Substitutions in a minibinder against an Onchocerca Rep domain

A phenylalanine stands out on a loop of the target, a Viral_Rep domain-containing protein from Onchocerca, offering a hydrophobic ring in a site rich in charged and polar side chains. The binder is a 67-residue miniprotein that meets this site with its second helix and the long loop after it. All structures and changes in binding described here are computed, not measured.

Target sequence: MTTSGNNTSSRAKRWVLTVFDVDNFNSNLIQTIGNGIAYAIIGKETCPTTGRQHLQCFLKFNSPVRFSTLQAKIPRGTHIESAKGTNFQNFKYCSKEAIQEEIGTRPIEPKKRKSEIQ

Starting binder sequence: MTDEERDIVIRLLANAARYLERGGNPARNRRIAAGLLDIAIRFLRTGEPPPAALLRPPTPAELDDAQ

A model of the two together, with the target as the first chain:
């Protein structure tokens, strides 16, 4: 189920952001949010038709962060959701084009071949 | 285009329209709406699913720059 998450679902360690105010979001800002960053990636993507850019960001904190704390620190109009999927899946989603910045240790692809013999 | 893919585009367009309709912070809302349209374009050209948060209707607080 997609979250009909108009609530501040509270606290999580892992978040996904879509940032349209690209000039006001970077790793320095992320480090001010608190609770220490275990991993973060900021991907920069360009619309092929319009040329406008946006950021796709995956954040993993060392301890849970409230939605409201995150919202207060980042640009207005940023879309925020607690992350679904694995750390590697979120890394892949945010690294489809240019990687603007990356903090911490990049997640490793888990072994995934279902037909591969042992 | 599948019905599911069409629904995704419709939701992105509707959300963009909601930001354009609201009078809160027009410059910010225009930026957000343009971004949502860009995400819809990217989805149509590449098949990349948009972030789930973009598919939900914005709240009045989000529209009014009160967040």
């Amino acid at each position: 189920m997609t979250t009909s998450g108009n609530n501040t679902s509270s606290r999580a360690k892992r978040w996904v952001l879509t940032v349209f105010d690209v000039d006001n979001f970077n790793s320095n800002l992320i480090q001010t949010i608190g609770n220490g960053i275990a991993y973060a990636i900021i991907g920069k993507e360009t619309c092929p038709t319009t040329g406008r850019q946006h950021l796709q960001c995956f954040l993993k904190f060392n301890s849970p962060v409230r939605f409201s704390t995150l919202q207060a620190k980042i640009p207005r109009g940023t879309h925020i959701e607690s992350a679904k999927g694995t750390n590697f899946q979120n890394f892949k989603y945010c690294s489809k084009e240019a990687i603007q910045e990356e903090i911490g240790t990049r997640p490793i692809e888990p072994k995934k071949r279902k037909s591969e013999i042992q | 285009m599948t019905d599911e893919e069409r629904d995704i585009v419709i939701r992105l367009l509707a959300n963009a329209a909601r930001y354009l309709e609201r009078g809160g912070n027009p410059a910010r809302n225009r930026r957000i709406a343009a971004g949502l349209l860009d995400i819809a374009i990217r989805f149509l050209r590449t098949g990349e699913p948009p972030p789930a948060a973009l598919l939900r209707p914005p709240t009045p607080a989000e529209l009014d720059d009160a967040q």

The binder's second helix lies against target Phe20 and the stretch from Glu45 to His54, while its loop reaches target Tyr93, Glu81 and Arg76. Each trial alters the best design so far, called the incumbent, and is judged against it.

Trial 1 is D38I. Binder Asp38, in the second helix, rests against target Cys47, hydrogen-bonds to Thr50 and forms a salt bridge with Arg52. The modelled interface deteriorates sharply, and the variant has no reliable placement on the target. Isoleucine can supply neither polar interaction, which is the likely cost.

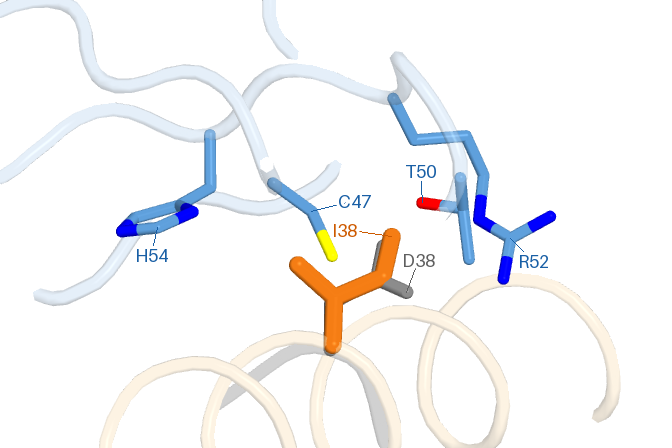
D38I overlaid on the earlier pose, with the old side chain gray, the new one orange, and target Cys47, Thr50, Arg52 and His54 blue. Here and below, any dashes link polar atoms that lie close in one sampled model; only those that persist from model to model count as bonds in the text.

Trial 2 is A34L, one helical turn earlier, where the binder's alanine touches target Arg52. The variant outperforms the starting design in silico and becomes the incumbent. Leu34 has the same partner, and its longer side chain probably covers more of the arginine's aliphatic stem.

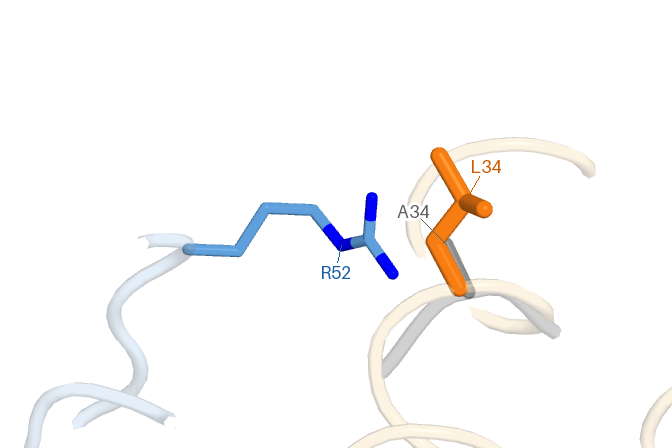
A34L beside target Arg52.

Trial 3, L34Y, exchanges that leucine on target Arg52 for an aromatic residue. The variant underperforms in silico, so Leu34 stays. Tyrosine still lies against Arg52, and the contacts alone do not explain the loss. A rigid ring may fit the spot less comfortably than leucine.

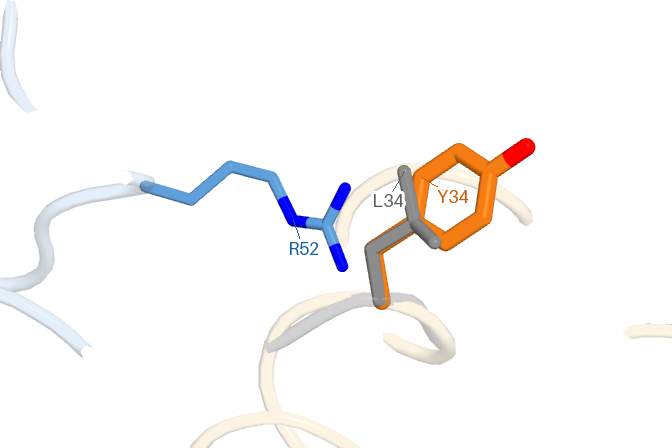
L34Y beside target Arg52.

Trial 4 is D38E, which lengthens the binder acid that engages target Cys47, Thr50 and Arg52. It underperforms by a wide margin in silico, and no dependable pose emerges. Since the charge is unchanged, the carboxylate seems to need aspartate's shorter reach.

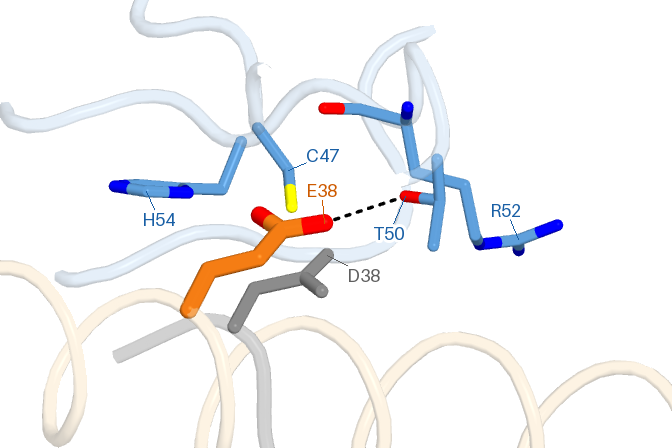
D38E among target Cys47, Thr50, Arg52 and His54.

Trial 5, D38R, reverses the charge of the same aspartate, the partner of target Thr50 and Arg52. The modelled interface deteriorates severely, leaving the binder's position uncertain. A long cation next to target Arg52 plausibly brings both repulsion and crowding.

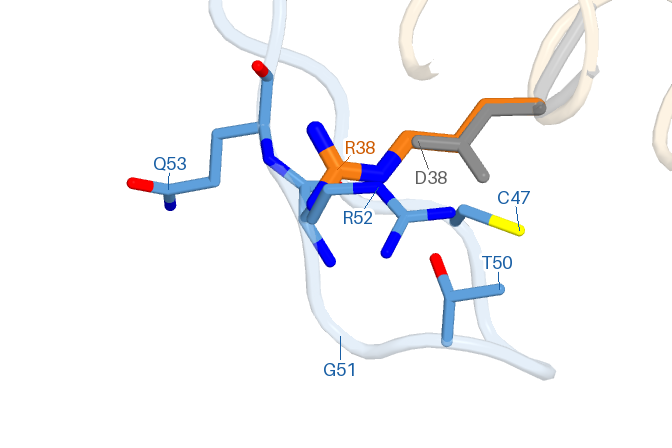
D38R overlaid on the earlier pose, near target Cys47, Thr50, Arg52 and Gln53.

Trial 6 is R42Y/E48N. Binder Arg42, in the second helix, forms salt bridges with target Glu45 and Glu97. Binder Glu48, in the loop, pairs with target Lys96 but also sits near the like-charged Glu45. The modelled interface improves, and both substitutions are carried forward. Tyr42 nestles against target Glu45, Thr46 and Lys96 and hydrogen-bonds to Glu97. Asn48 keeps contact with Lys96, while binder Ile41 loses target Thr49. Broader packing and relief of acid-to-acid repulsion may outweigh the lost salt bridges, but neither substitution can be credited alone.

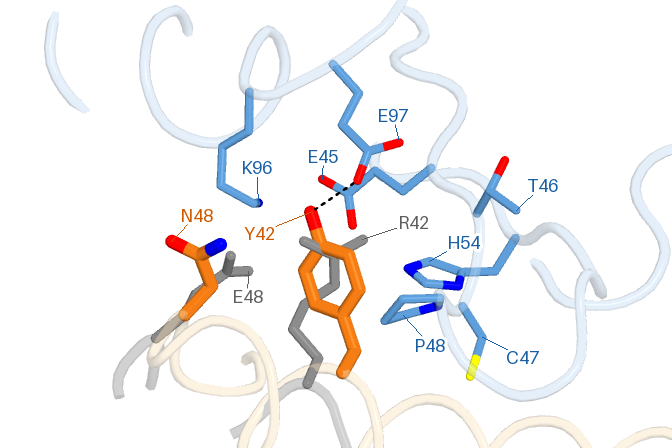
R42Y/E48N with target Glu45, Thr46, His54, Lys96 and Glu97.

Trial 7 is P51R, at a binder loop proline that leans on target Tyr93. In silico the variant outperforms the incumbent and replaces it. Arg51 keeps the Tyr93 contact, adds a backbone hydrogen bond with that residue, reaches target Val16 and hydrogen-bonds to Asn90. The long stem and polar tip appear to suit a patch that offers both hydrophobic surface and a hydrogen-bond acceptor.

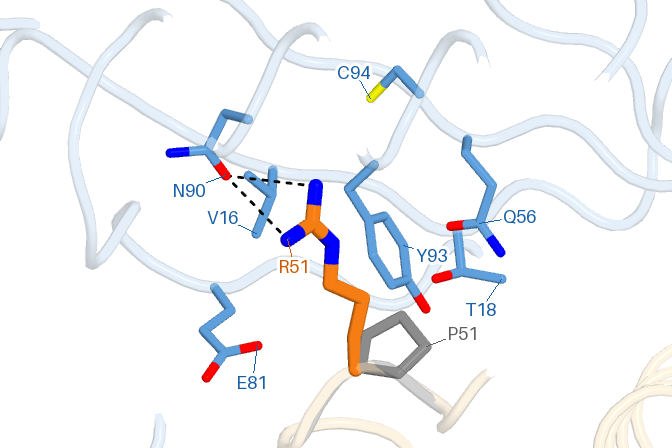
P51R with target Val16, Asn90, Tyr93 and their neighbours.

Trial 8 is Q67L. The binder's C-terminal glutamine touches target Gln71 and makes a backbone hydrogen bond with Arg76. Predicted binding is essentially unchanged, and the incumbent stands. Leu67 trades those contacts for packing against Arg76, suggesting that the chain end can rearrange at little cost.

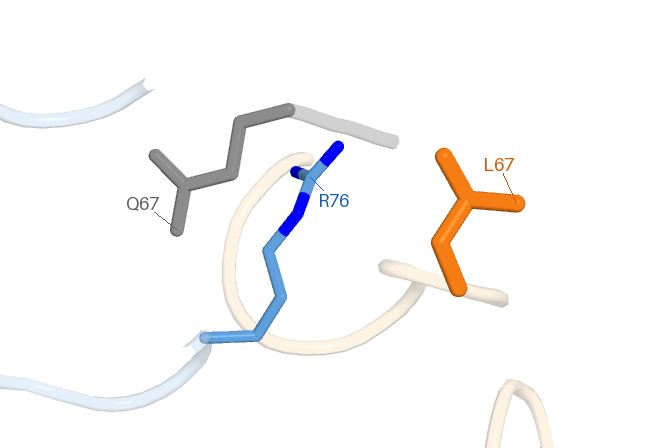
Q67L near target Arg76, with the old binder overlaid on the new pose.

Trial 9 is R45E/L54Y. Binder Arg45, late in the second helix, lies on target Pro48 and hydrogen-bonds to Thr49, while binder Leu54, in the loop, sits against target Thr18 and His79. The pair underperforms heavily in silico and yields no trustworthy pose. The charge reversal, the bulkier ring or both could be responsible.

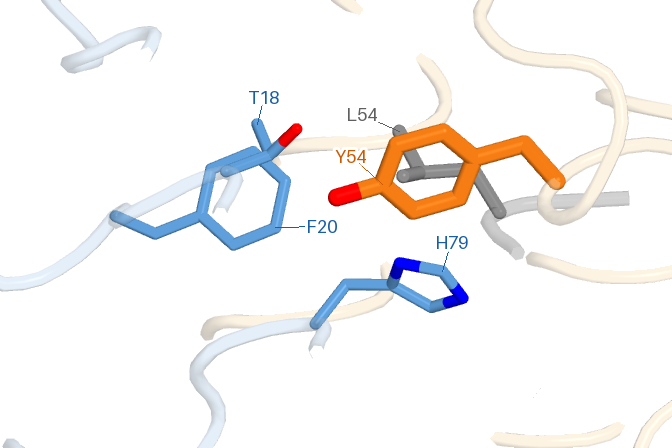
L54Y with target Thr18, Phe20 and His79.

Trial 10, D38N, puts an amide in place of the binder carboxylate held by target Thr50 and Arg52. A large deterioration of the modelled interface follows, and the binder cannot be placed with confidence. Asparagine is nearly the same size as aspartate, so the loss points to the charge and hydrogen-bonding pattern of the carboxylate.

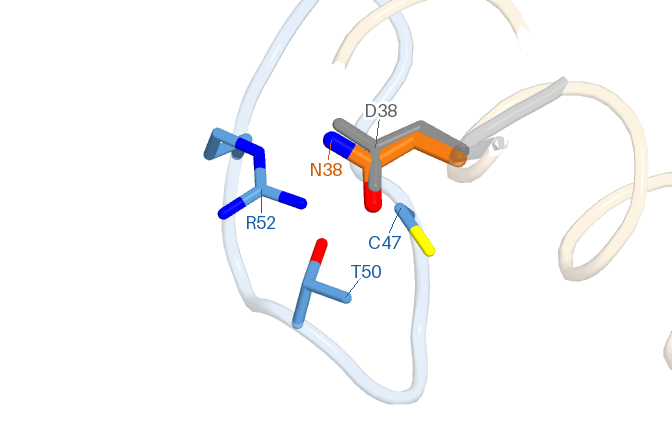
D38N overlaid on the earlier pose, with target Cys47, Thr50 and Arg52.

Trial 11 is Q67M, at the binder terminus beside target Gln71 and Arg76. The variant runs about level with the incumbent in silico and is not kept. Met67 only grazes Arg76. As with leucine, giving up the glutamine's contacts seems to matter little.

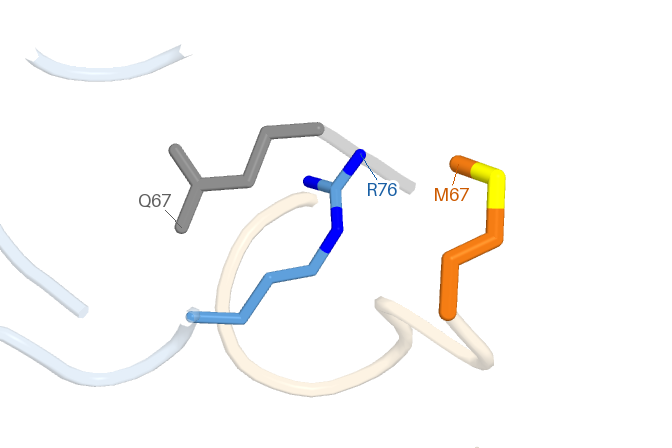
Q67M near target Arg76, with the old binder overlaid on the new pose.

Trial 12 is I32F/R45N, both in the second helix. Binder Ile32 contacts target Phe20 and Gly77, and binder Arg45 contacts target Pro48 and Thr49. The modelled interface deteriorates greatly. Phe32 extends its contacts to target Thr78 and His79, and Asn45 keeps the arginine's partners. Elsewhere, binder Leu34 leaves target Arg52 and binder Leu36 leaves target Phe20. Binder Arg51 moves its hydrogen bond from target Asn90 to Gln56, and binder Ile41 regains target Thr49. Such scattered changes suggest a shifted binder, perhaps wedged by the larger ring, though the effects of the two substitutions cannot be separated.

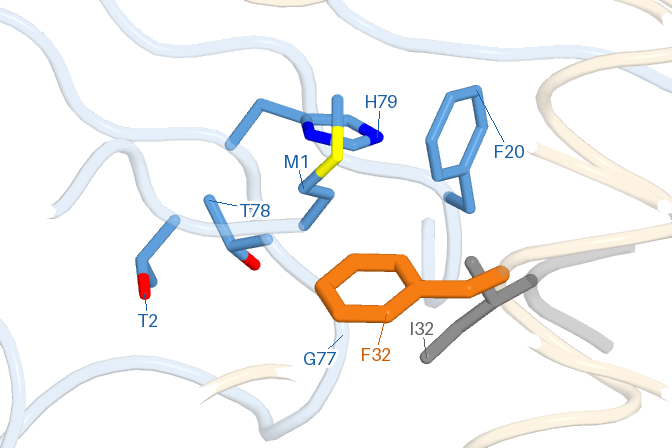
I32F with target Phe20, Gly77, Thr78 and His79.

Trial 13 is D65I, at an aspartate in the binder's tail that forms a salt bridge with target Arg76. The modelled interface holds steady, and the incumbent is retained. Ile65 finds no lasting partner and binder Gln67 loses its backbone bond with Arg76, but binder Asp64 takes over the salt bridge. The neighbouring acid probably compensates.

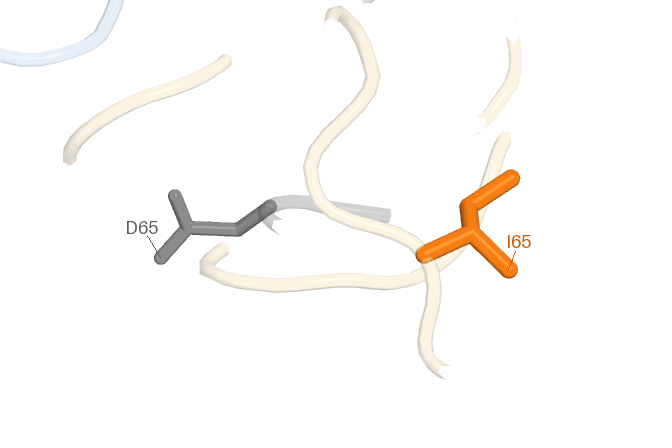
D65I with the old binder overlaid on the new pose and no target residue close enough to draw.

Trial 14 is R31Y/L34Y. In the second helix, binder Arg31 lies against target Phe20 and forms a salt bridge with Asp21, while binder Leu34 covers target Arg52. This variant underperforms in silico. Tyr31 touches the same residues as the arginine and hydrogen-bonds to the Phe20 backbone, but the salt bridge is gone. Tyr34 stays on Arg52. Because L34Y was unfavorable alone, it may account for the loss, leaving the effect of R31Y unclear.

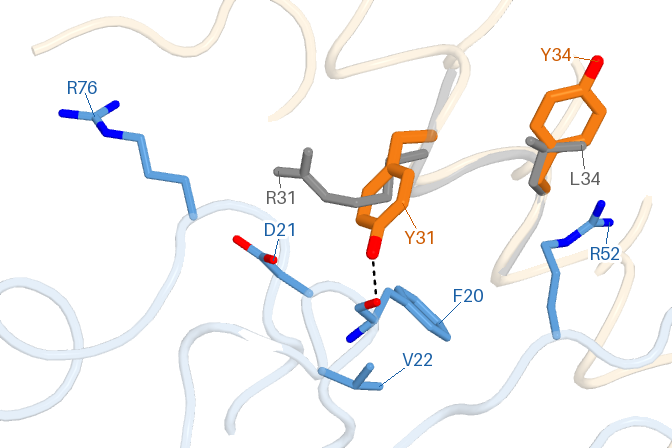
R31Y/L34Y with target Phe20, Asp21, Arg52 and Arg76.

Trial 15, D38Y, sets an aromatic ring where the binder's aspartate meets target Cys47, Thr50 and Arg52. The modelled interface deteriorates steeply, and no convincing pose is found. Tyrosine lacks the charge and is probably too large for the space.

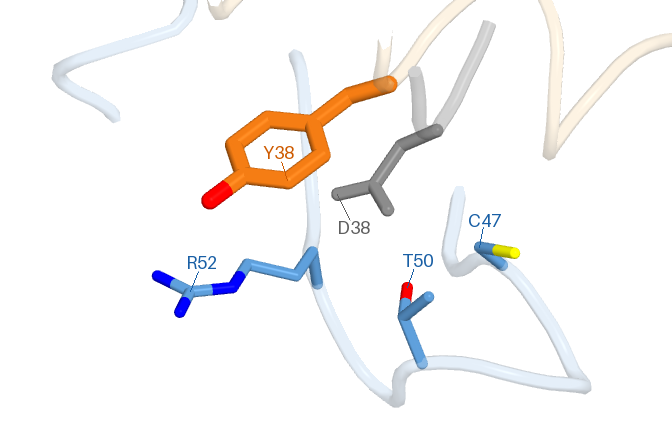
D38Y with target Cys47, Thr50 and Arg52.

Trial 16, D38A, trims the same side chain, bonded to target Thr50 and Arg52, to a methyl group. It underperforms in silico, though less severely than the other replacements here. Ala38 still touches Cys47 and Arg52, without the hydrogen bond or salt bridge. Binder Ile41 picks up target Thr49, while binder Tyr42 loses target Lys96 and binder Gln67 loses its bond with target Arg76. A small residue may simply forfeit the polar interactions, whereas the others also introduce an ill-matched group.

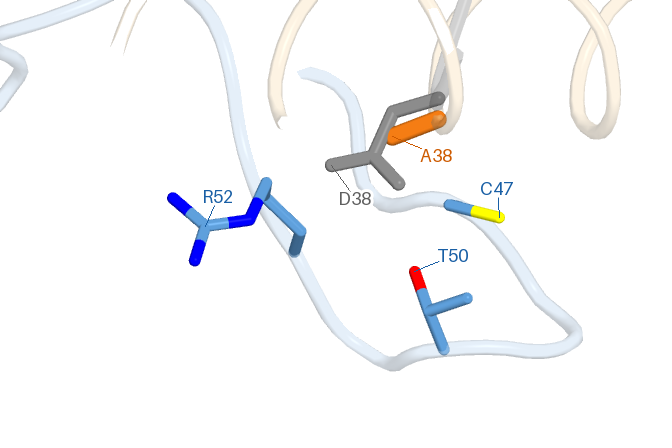
D38A with target Cys47, Thr50 and Arg52.

Trial 17 is I39F, at a binder helix position tucked against target Phe20 and His54. In silico it falls far below the incumbent, with no well-defined complex. The space between these target rings likely accommodates isoleucine but not a phenyl group.

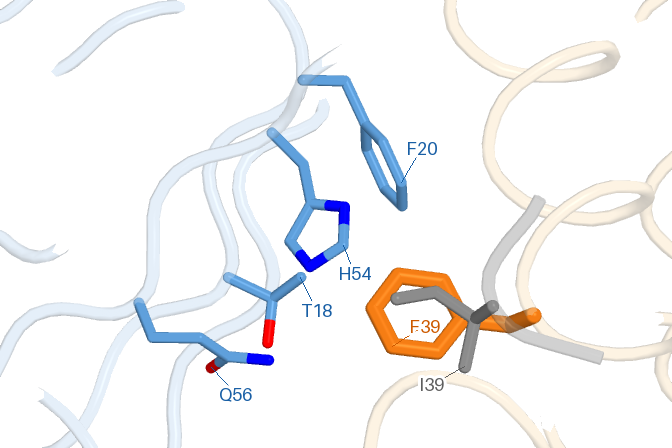
I39F with target Thr18, Phe20, His54 and Gln56.

Trial 18 is R56K, at a binder loop arginine that touches Gly5 near the target's N-terminus. There is no appreciable change in predicted binding, so Arg56 remains. Lys56 makes no persistent contact, and binder Gln67 loses its backbone bond with target Arg76. Neither interaction appears to contribute much.

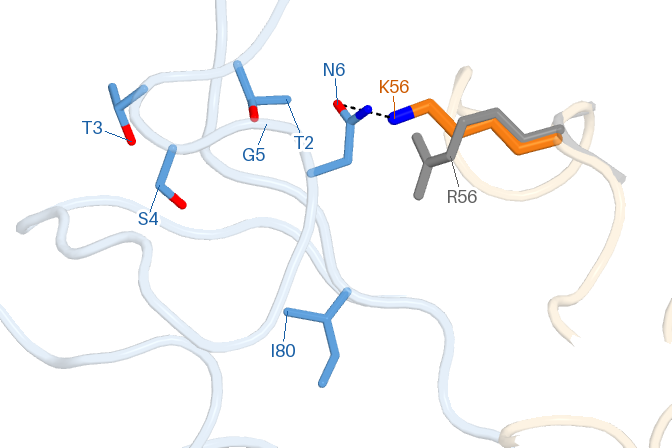
R56K near target Ser4, Gly5, Asn6 and Ile80.

Trial 19 is L36E, at a leucine of the binder's second helix that rests on target Phe20. The modelled interface deteriorates drastically, and the pose becomes unreliable. The likely cause is a charged group replacing hydrophobic cover on the ring, although an effect on the binder's own fold is also possible.

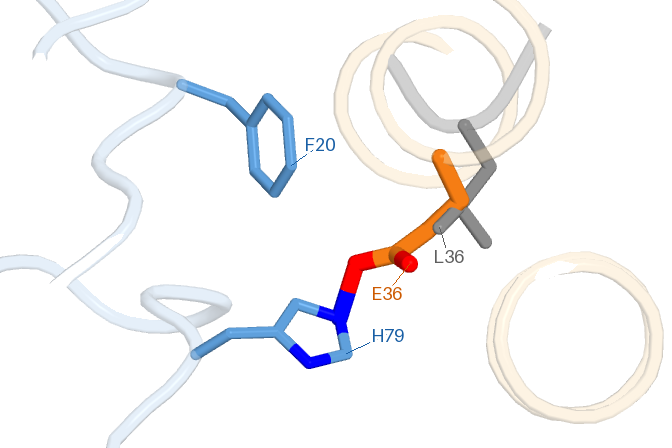
L36E with target Phe20 and His79.

The best design overall is A34L/R42Y/E48N/P51R. It far outperforms the starting design in silico, and its interface is predicted with confidence.

Final binder sequence: MTDEERDIVIRLLANAARYLERGGNPARNRRIALGLLDIAIYFLRTGNPPRAALLRPPTPAELDDAQ

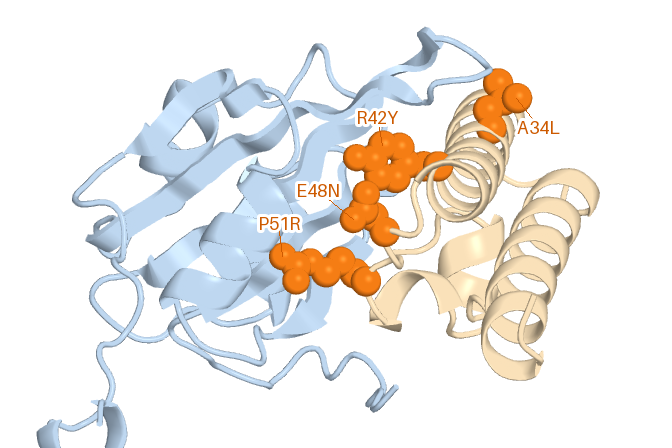
The whole final complex, with the target pale blue, the binder pale orange and the side chains of A34L/R42Y/E48N/P51R as orange spheres.

Against this target, the predictions most clearly favor aspartate at binder position 38, where a short, negatively charged side chain meets target Thr50 and Arg52. Even glutamate and asparagine are poor stand-ins. They also favor aliphatic residues around target Phe20, supplied by binder Ile32, Leu36 and Ile39, and leucine over alanine or tyrosine at position 34, against target Arg52.

Further along the binder, the predictions favor Tyr42 together with a neutral Asn48 by target Glu45, Lys96 and Glu97, and an arginine at 51 that spans target Val16, Asn90 and Tyr93. Binder Arg31, Arg45 and Leu54 are reasonable to keep, although none was varied alone. Positions 56, 65 and 67 tolerate the substitutions tried but show no predicted gain. The changes to avoid, by these predictions, are replacing Asp38, placing an acid at 36, and putting an aromatic ring at 34 or 39, along with the combinations I32F/R45N and R45E/L54Y.